The target is an HTH arsR-type domain-containing protein.

Target sequence: MDRAARQLKALADPVRLHLLQILAQVHGTLCVSEVVKRCTLTQPTISWHLRILREVGLVGVTKQGRYAYYHVKAETLAQVRHQLLLLEQETQRVLENPS

Starting binder sequence: NGGEEEEEENKVLNTQEMYEVFFDLLKERMEREGISEEEGETYAQAFQGLMKSLPPDITKAELKVAVEPFLDYQDALRRAQ

Backbone model:
Amino acid sequence: MDRAARQLKALADPVRLHLLQILAQVHGTLCVSEVVKRCTLTQPTISWHLRILREVGLVGVTKQGRYAYYHVKAETLAQVRHQLLLLEQETQRVLENPS
Amino acid sequence: NGGEEEEEENKVLNTQEMYEVFFDLLKERMEREGISEEEGETYAQAFQGLMKSLPPDITKAELKVAVEPFLDYQDALRRAQ
Repeated sequence: MDRAARQLKALADPVRLHLLQILAQVHGTLCVSEVVKRCTLTQPTISWHLRILREVGLVGVTKQGRYAYYHVKAETLAQVRHQLLLLEQETQRVLENPS
Repeated sequence: NGGEEEEEENKVLNTQEMYEVFFDLLKERMEREGISEEEGETYAQAFQGLMKSLPPDITKAELKVAVEPFLDYQDALRRAQ
């Protein structure tokens, strides 16, 4: 629950959602300079938000030489979705069985 | 291994490596001082300005020395609001 809350908090930002969308649309991984080319954000903004996403496990990083390359961790997204699904199912069970 | 640590500290940093060193130090400061995520982003934006004044061959050790008074200054600006 605490981990899921940190992950949801990280997702609740339009810049971070935008970065995830950029990363998710690419086959492979991107370094920060490649992300800069795909949006109007500055390098400090991109680097800041990618670090927040990395710290909660929503993005992974691989170093090749001196560059860090980022990708979305689909399994982490699935874990967050599953927590929301459990809440939805419990709500619907209660609504269907009100007594 | 002190030899590997000394080599790492004397490594000349590229731009992304400078941000990673800065963010490590900023995270420690934020945890200690209760600085919010939004305030931390402001510090990251201000750090871009500092980087323009730093030597192009700055090492990790030299950057750490420059970052501490920079963070002190940013903290003072934040508290003056």

Every structure and binding outcome here is computed, and none is measured.

## Trial 1: K27R and E41R

We begin with two binder changes, K27R and E41R. K27 forms a salt bridge with target E55, while E41 rests against target W48 and H49, hydrogen-bonding to the histidine. For this binder, the pair is predicted to hinder binding severely. The variant cannot be placed reliably on the target, so contacts offer no explanation. The starting design remains our reference.

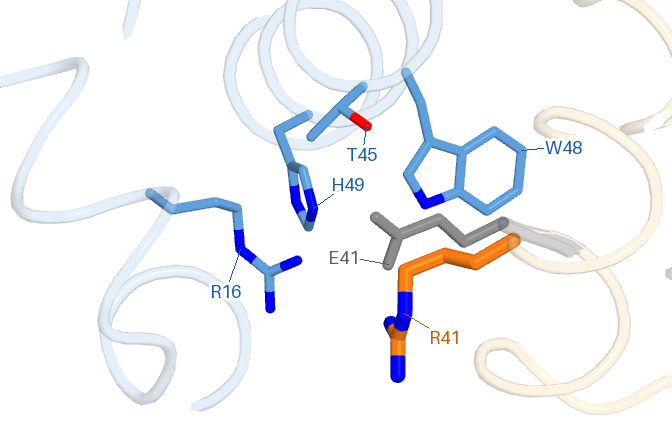
E41R is overlaid on the earlier pose, with the old side chain gray, the new one orange, and target R16, T45, W48 and H49 blue. These views use one predicted model apiece and draw its polar contacts as dashes; the text counts only contacts that most of the models share.

## Trial 2: E17M and E41D

E17M replaces the binder's salt-bridge partner for target R66, and E41D shortens the acid beside target W48 and H49. Together they probably improve binding, according to the prediction, and both enter the reference.

M17 only grazes R66, while D41 hydrogen-bonds to target T45. Two like-charge encounters also disappear, binder K11 with target R66 and binder E37 with target D13, though E37 loses its salt bridge to target R16. Reduced repulsion may help, but we cannot credit either change alone.

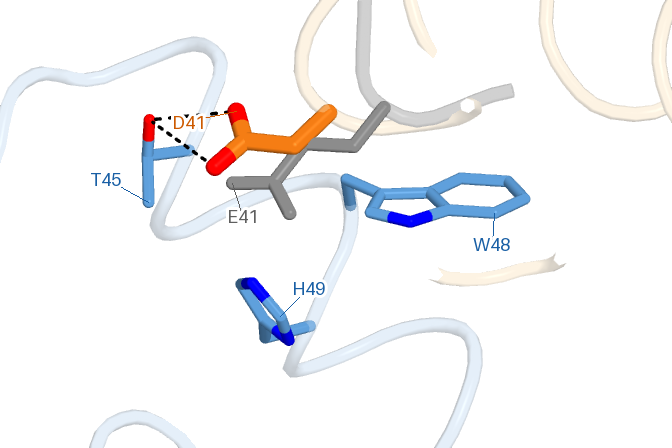
Binder E41D is shown with target T45, W48 and H49.

## Trial 3: N14Q, F23M and E37Q

Now take N14Q, F23M and E37Q. Binder N14 hydrogen-bonds to the backbone of target R66, and F23 lies against target S47, W48 and R51. E37 touches target I52 and has a backbone hydrogen bond with W48. When we examine predicted binding, the result is a large loss relative to the reference. No dependable arrangement emerges, and removing the aromatic ring is just one possible cause.

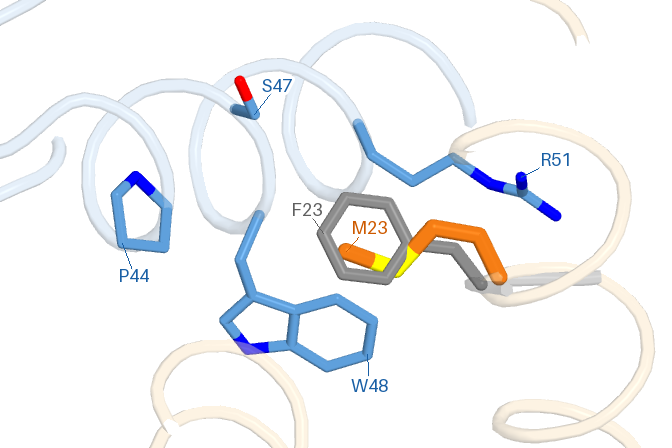
Binder F23M is overlaid on the earlier pose beside target P44, S47, W48 and R51.

## Trial 4: L13D, N14R and E37D

Binder N14 and E37, with those same contacts, now become arginine and aspartate. L13, which skims target R66, also becomes aspartate. The predicted affinity trails that of the reference by a wide margin. The binder's placement is uncertain, although an arginine near target R66 could plausibly be repelled.

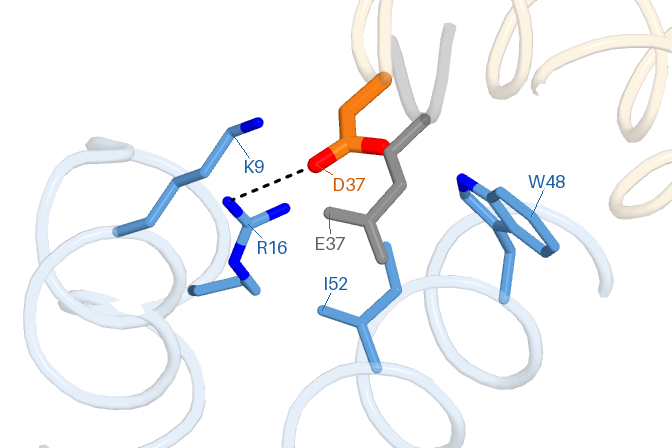
Binder E37D appears with target K9, R16, W48 and I52.

## Trial 5: T15I, L26K and D41N

Binder T15 lightly touches target Q43, L26 leans on target W48, and D41 hydrogen-bonds to target T45. Introducing T15I, L26K and D41N is expected to lower affinity sharply. We have no trustworthy structure to inspect, but one suspect is the charged lysine, placed where leucine offers W48 a nonpolar surface.

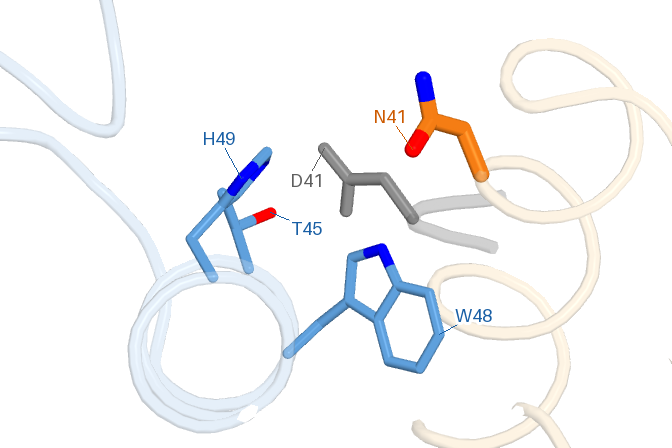
Binder D41N is superimposed on the earlier pose near target T45, W48 and H49.

## Trial 6: N14E, E20W and D41L

Next come N14E, E20W and D41L. Binder E20 forms salt bridges with target R51 and R54, while N14 and D41 hydrogen-bond to target R66 and T45, respectively. Put simply, the modelled binder sticks far less tightly. Its position is unresolved, though trading two acids for hydrophobic groups may leave polar partners unsatisfied.

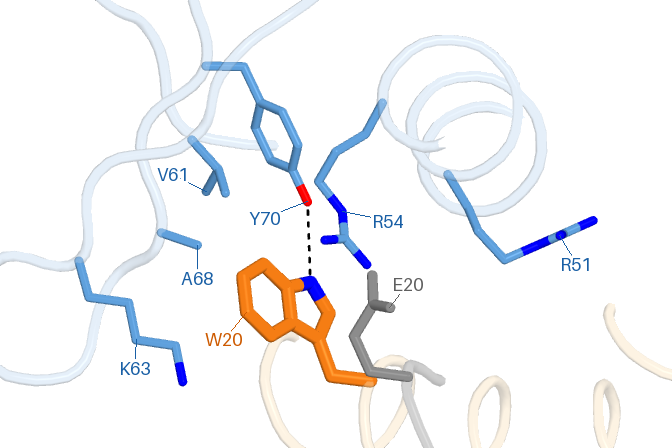
Binder E20W is drawn with target residues including R51, R54, K63 and Y70.

## Trial 7: L13V, E20N and E37R

L13V trims a binder side chain at the edge of target R66. E20N neutralizes the partner of target R51 and R54, and E37R reverses the charge beside target I52. For this binder, the combination greatly hinders predicted binding. Lost attraction to the arginines could contribute, but the complex is too uncertain to tell us.

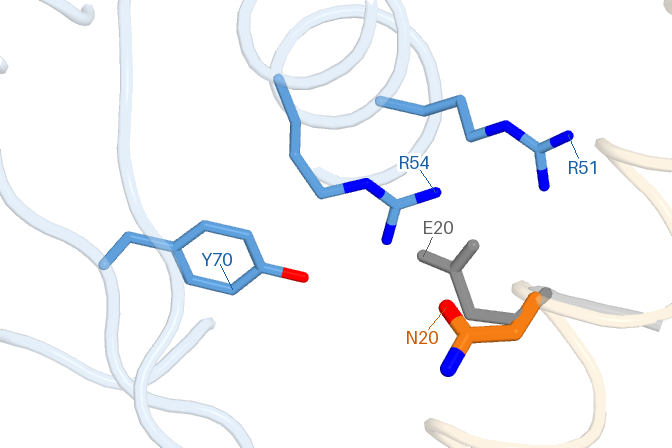
Binder E20N is laid over the earlier pose with target R51, R54 and Y70.

## Trial 8: N14E, K27F and E38K

Consider N14E, K27F and E38K. Binder N14 bonds to the backbone of target R66, K27 touches target W48 and pairs with target E55, and E38 has no consistent partner. The prediction is that this set probably improves binding, and all three changes join the reference.

F27 gives up the salt bridge and nestles against target W48, R51, I52 and E55. E14 only brushes R66, but binder E9 and N10 gain hydrogen bonds to target Y67 and R66, respectively. A ring plausibly suits the nonpolar surface of W48 and I52, although its contribution is not isolated.

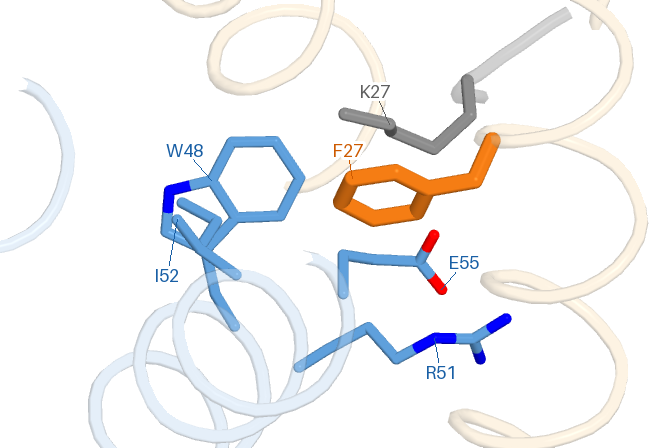
Binder K27F is shown among target W48, R51, I52 and E55.

## Trial 9: L13Y and F23M

Here we have L13Y and F23M. Binder L13 now sits against target R66 and Y67, and F23 still meets target S47, W48 and R51. Looking at computed binding, we find a large loss relative to the reference.

Both replacements keep those partners, while elsewhere binder E9 and V12 lose hydrogen bonds to target Y67 and Q43. Flexible methionine may fit less snugly than a flat ring, or the larger tyrosine may displace its neighbours.

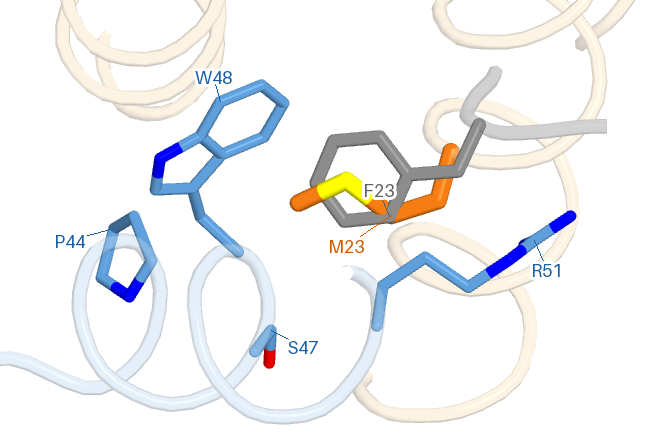
Binder F23M appears beside target P44, S47, W48 and R51.

## Trial 10: Q16E, D41E and Q48E

Three binder residues become glutamate. Q16 touches target V32 and hydrogen-bonds to target Q43 and S47, D41 now contacts target W48, and Q48 rests on target P44. The affinity predicted for this variant falls far below the reference's.

E41 keeps W48 and bonds to target H49, and E48 keeps P44. E16, however, loses both hydrogen bonds and makes only faint contacts, so position 16 is a reasonable suspect.

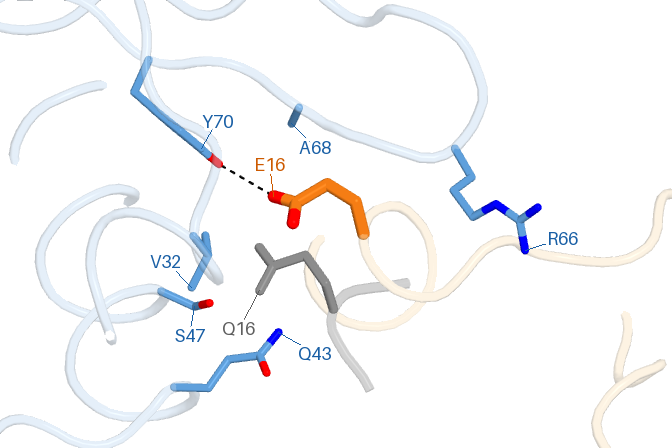
Binder Q16E is drawn with target residues including V32, Q43, S47 and R66.

## Trial 11: L13F and Q16S

L13F enlarges the binder residue against target R66 and Y67, and Q16S shortens the one bonded to target Q43 and S47. These changes are expected to lower affinity substantially. F13 finds no stable contact, and S16 still touches target V32 but makes neither hydrogen bond. Serine may lack the reach, although phenylalanine could share the blame.

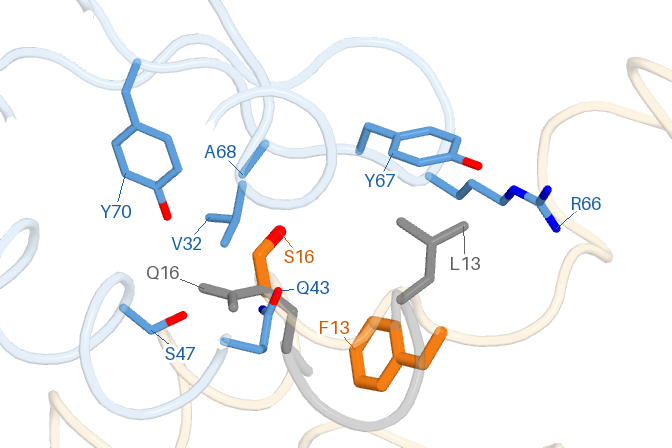
Binder Q16S and L13F appear with target residues including V32, Q43, S47, R66 and Y67.

## Trial 12: Q16E

Now Q16E comes alone, swapping the binder amide that bonds to target Q43 and S47 for a similarly sized acid. Put simply, the binder is predicted to hold on much less tightly.

E16 bonds instead to the backbone of target V32 and S33, and binder E9, N10 and V12 lose hydrogen bonds. Glutamine's side chain both donates and accepts hydrogen bonds, whereas charged glutamate's only accepts, which may unsettle this stretch of helix.

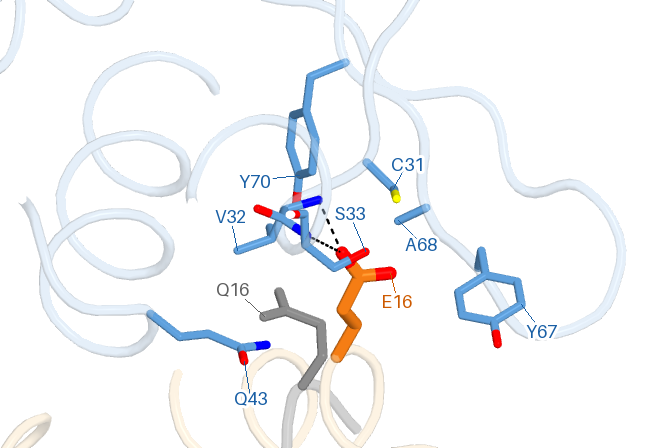
Binder Q16E is shown with target residues including V32, S33 and Q43.

## Trial 13: V12A

V12A shrinks a binder residue that presses against target S33 and has a backbone hydrogen bond with target Q43. For this binder, the change strongly hinders modelled binding. A12 scarcely reaches either partner, and binder Q16 exchanges its bond to Q43 for one to target Y70. Valine's bulk may help seat the helix.

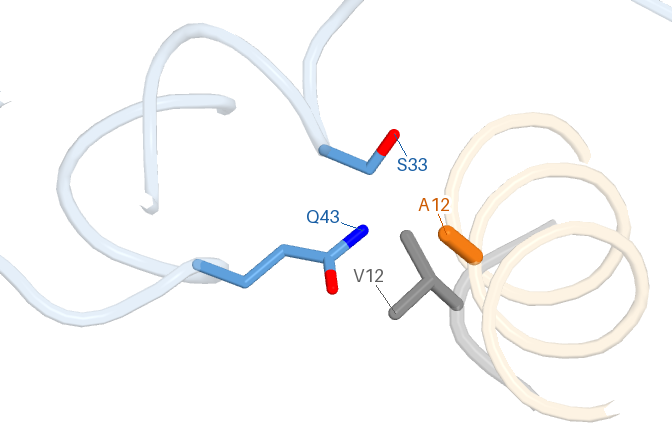
Binder V12A is drawn beside target S33 and Q43.

## Trial 14: E20I

E20I replaces a binder acid that, in the current reference, makes only glancing contact with target R51. Going by the prediction, it probably impairs binding, and severely. No convincing complex results, and that faint contact does not explain the loss. An acid may simply suit this basic neighbourhood better than a hydrophobic branch does.

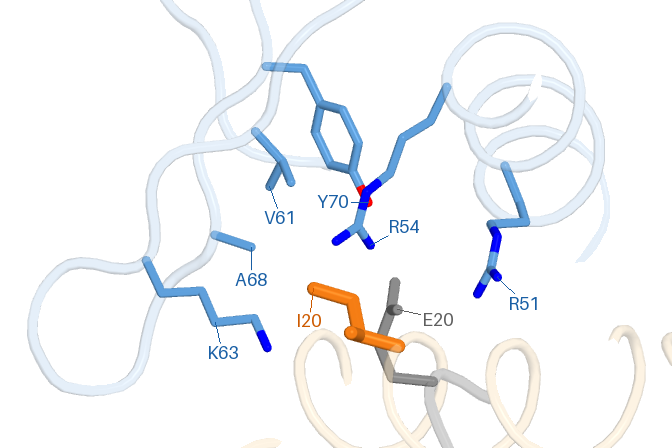
Binder E20I appears with target residues including R51, R54 and K63.

## Trial 15: V12H

We return to binder V12, beside target S33 and Q43, and substitute histidine. For predicted binding, the result is a loss relative to the reference, though milder than with alanine. H12 keeps contact with S33 but lacks the backbone bond with Q43. Perhaps histidine supplies some of the bulk that alanine lacks, without matching valine's shape.

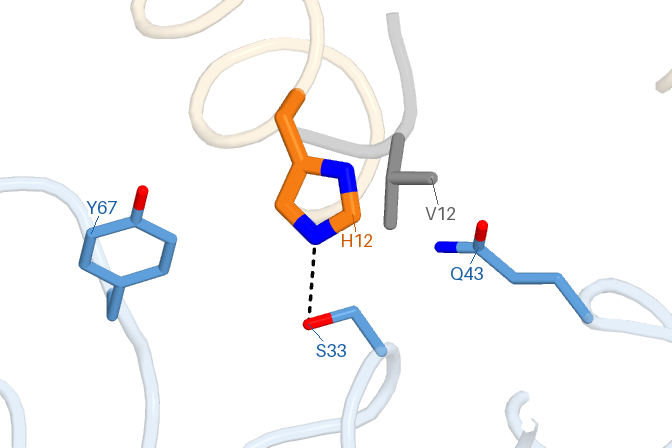
Binder V12H is shown with target S33, Q43 and Y67.

## Trial 16: A44L

A44L enlarges a small residue on the binder's second helix that touches target W48. The predicted affinity far exceeds that of the reference, so this variant takes its place. L44 meets the same tryptophan, and no contacts appear or vanish elsewhere. The partners alone do not explain the gain, but leucine likely covers more of the ring and shields it from water.

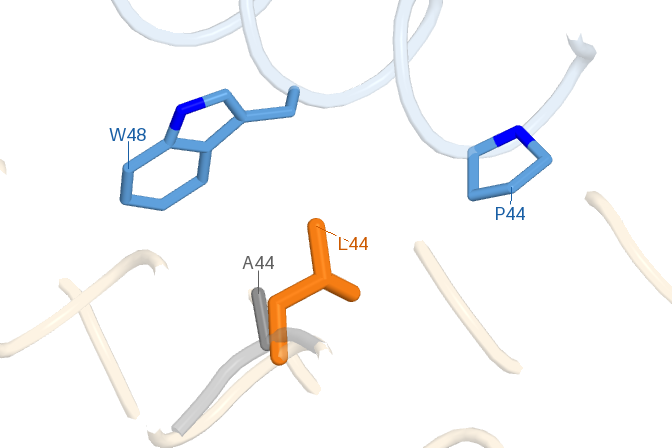
Binder A44L is drawn with target P44 and W48.

## Trial 17: F23L

F23L removes the binder ring lying against target S47, W48 and R51 while keeping the position hydrophobic. This change is expected to lower affinity greatly. L23 retains S47 and W48 but loses R51, and binder E9 loses its hydrogen bonds to target S33 and Y67. Since the earlier methionine variant keeps R51 and also fares poorly, the ring's shape may matter as well as its reach.

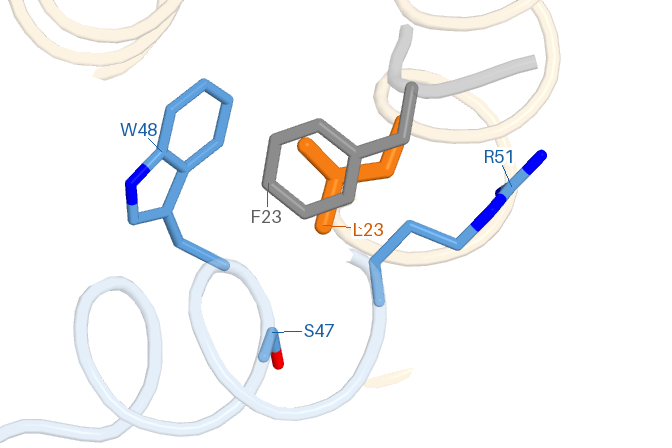
Binder F23L appears with target S47, W48 and R51.

## What the predictions favor

The best design carries N14E, E17M, K27F, E38K, E41D and A44L. Its interface is confidently modelled, and its predicted binding is far better than the starting design's.

Final binder sequence: NGGEEEEEENKVLETQMMYEVFFDLLFERMEREGISEKEGDTYLQAFQGLMKSLPPDITKAELKVAVEPFLDYQDALRRAQ

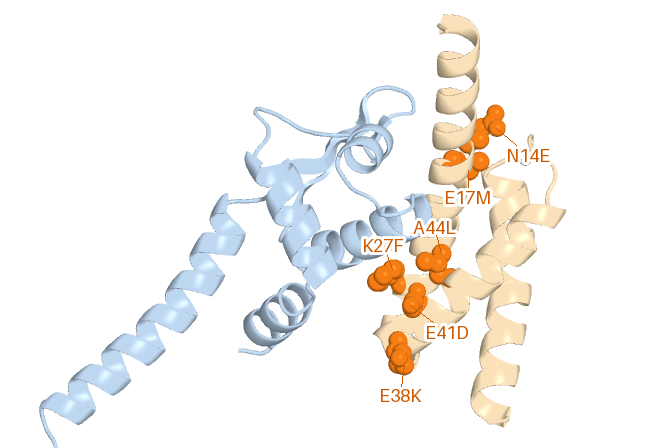
The whole complex shows the target in pale blue and the binder in pale orange, with side chains that differ from the start as orange spheres.

So what does this target want? The predictions favor a hydrophobic cradle around target W48, built from binder F23, L26, F27, M30 and L44. Leucine at 44 is the only improvement isolated by a single change. Phenylalanine is preferred at 23, while F27 and the short acid D41 have support only in combination with other changes.

Along the binder's first helix, they favor valine at 12 against target S33, leucine at 13 against target R66 and Y67, and glutamine at 16 bonding to target Q43 and S47, supported by hydrogen bonds from binder E9 and N10. Acids complement the target's basic residues: in the final model, binder E20, D24 and E37 pair with target K63, R51 and R16, respectively.

The clearest things to avoid, on these predictions, are alanine or histidine at binder position 12, an acid at 16, a hydrophobic replacement for the acid at 20, and loss of the ring at 23.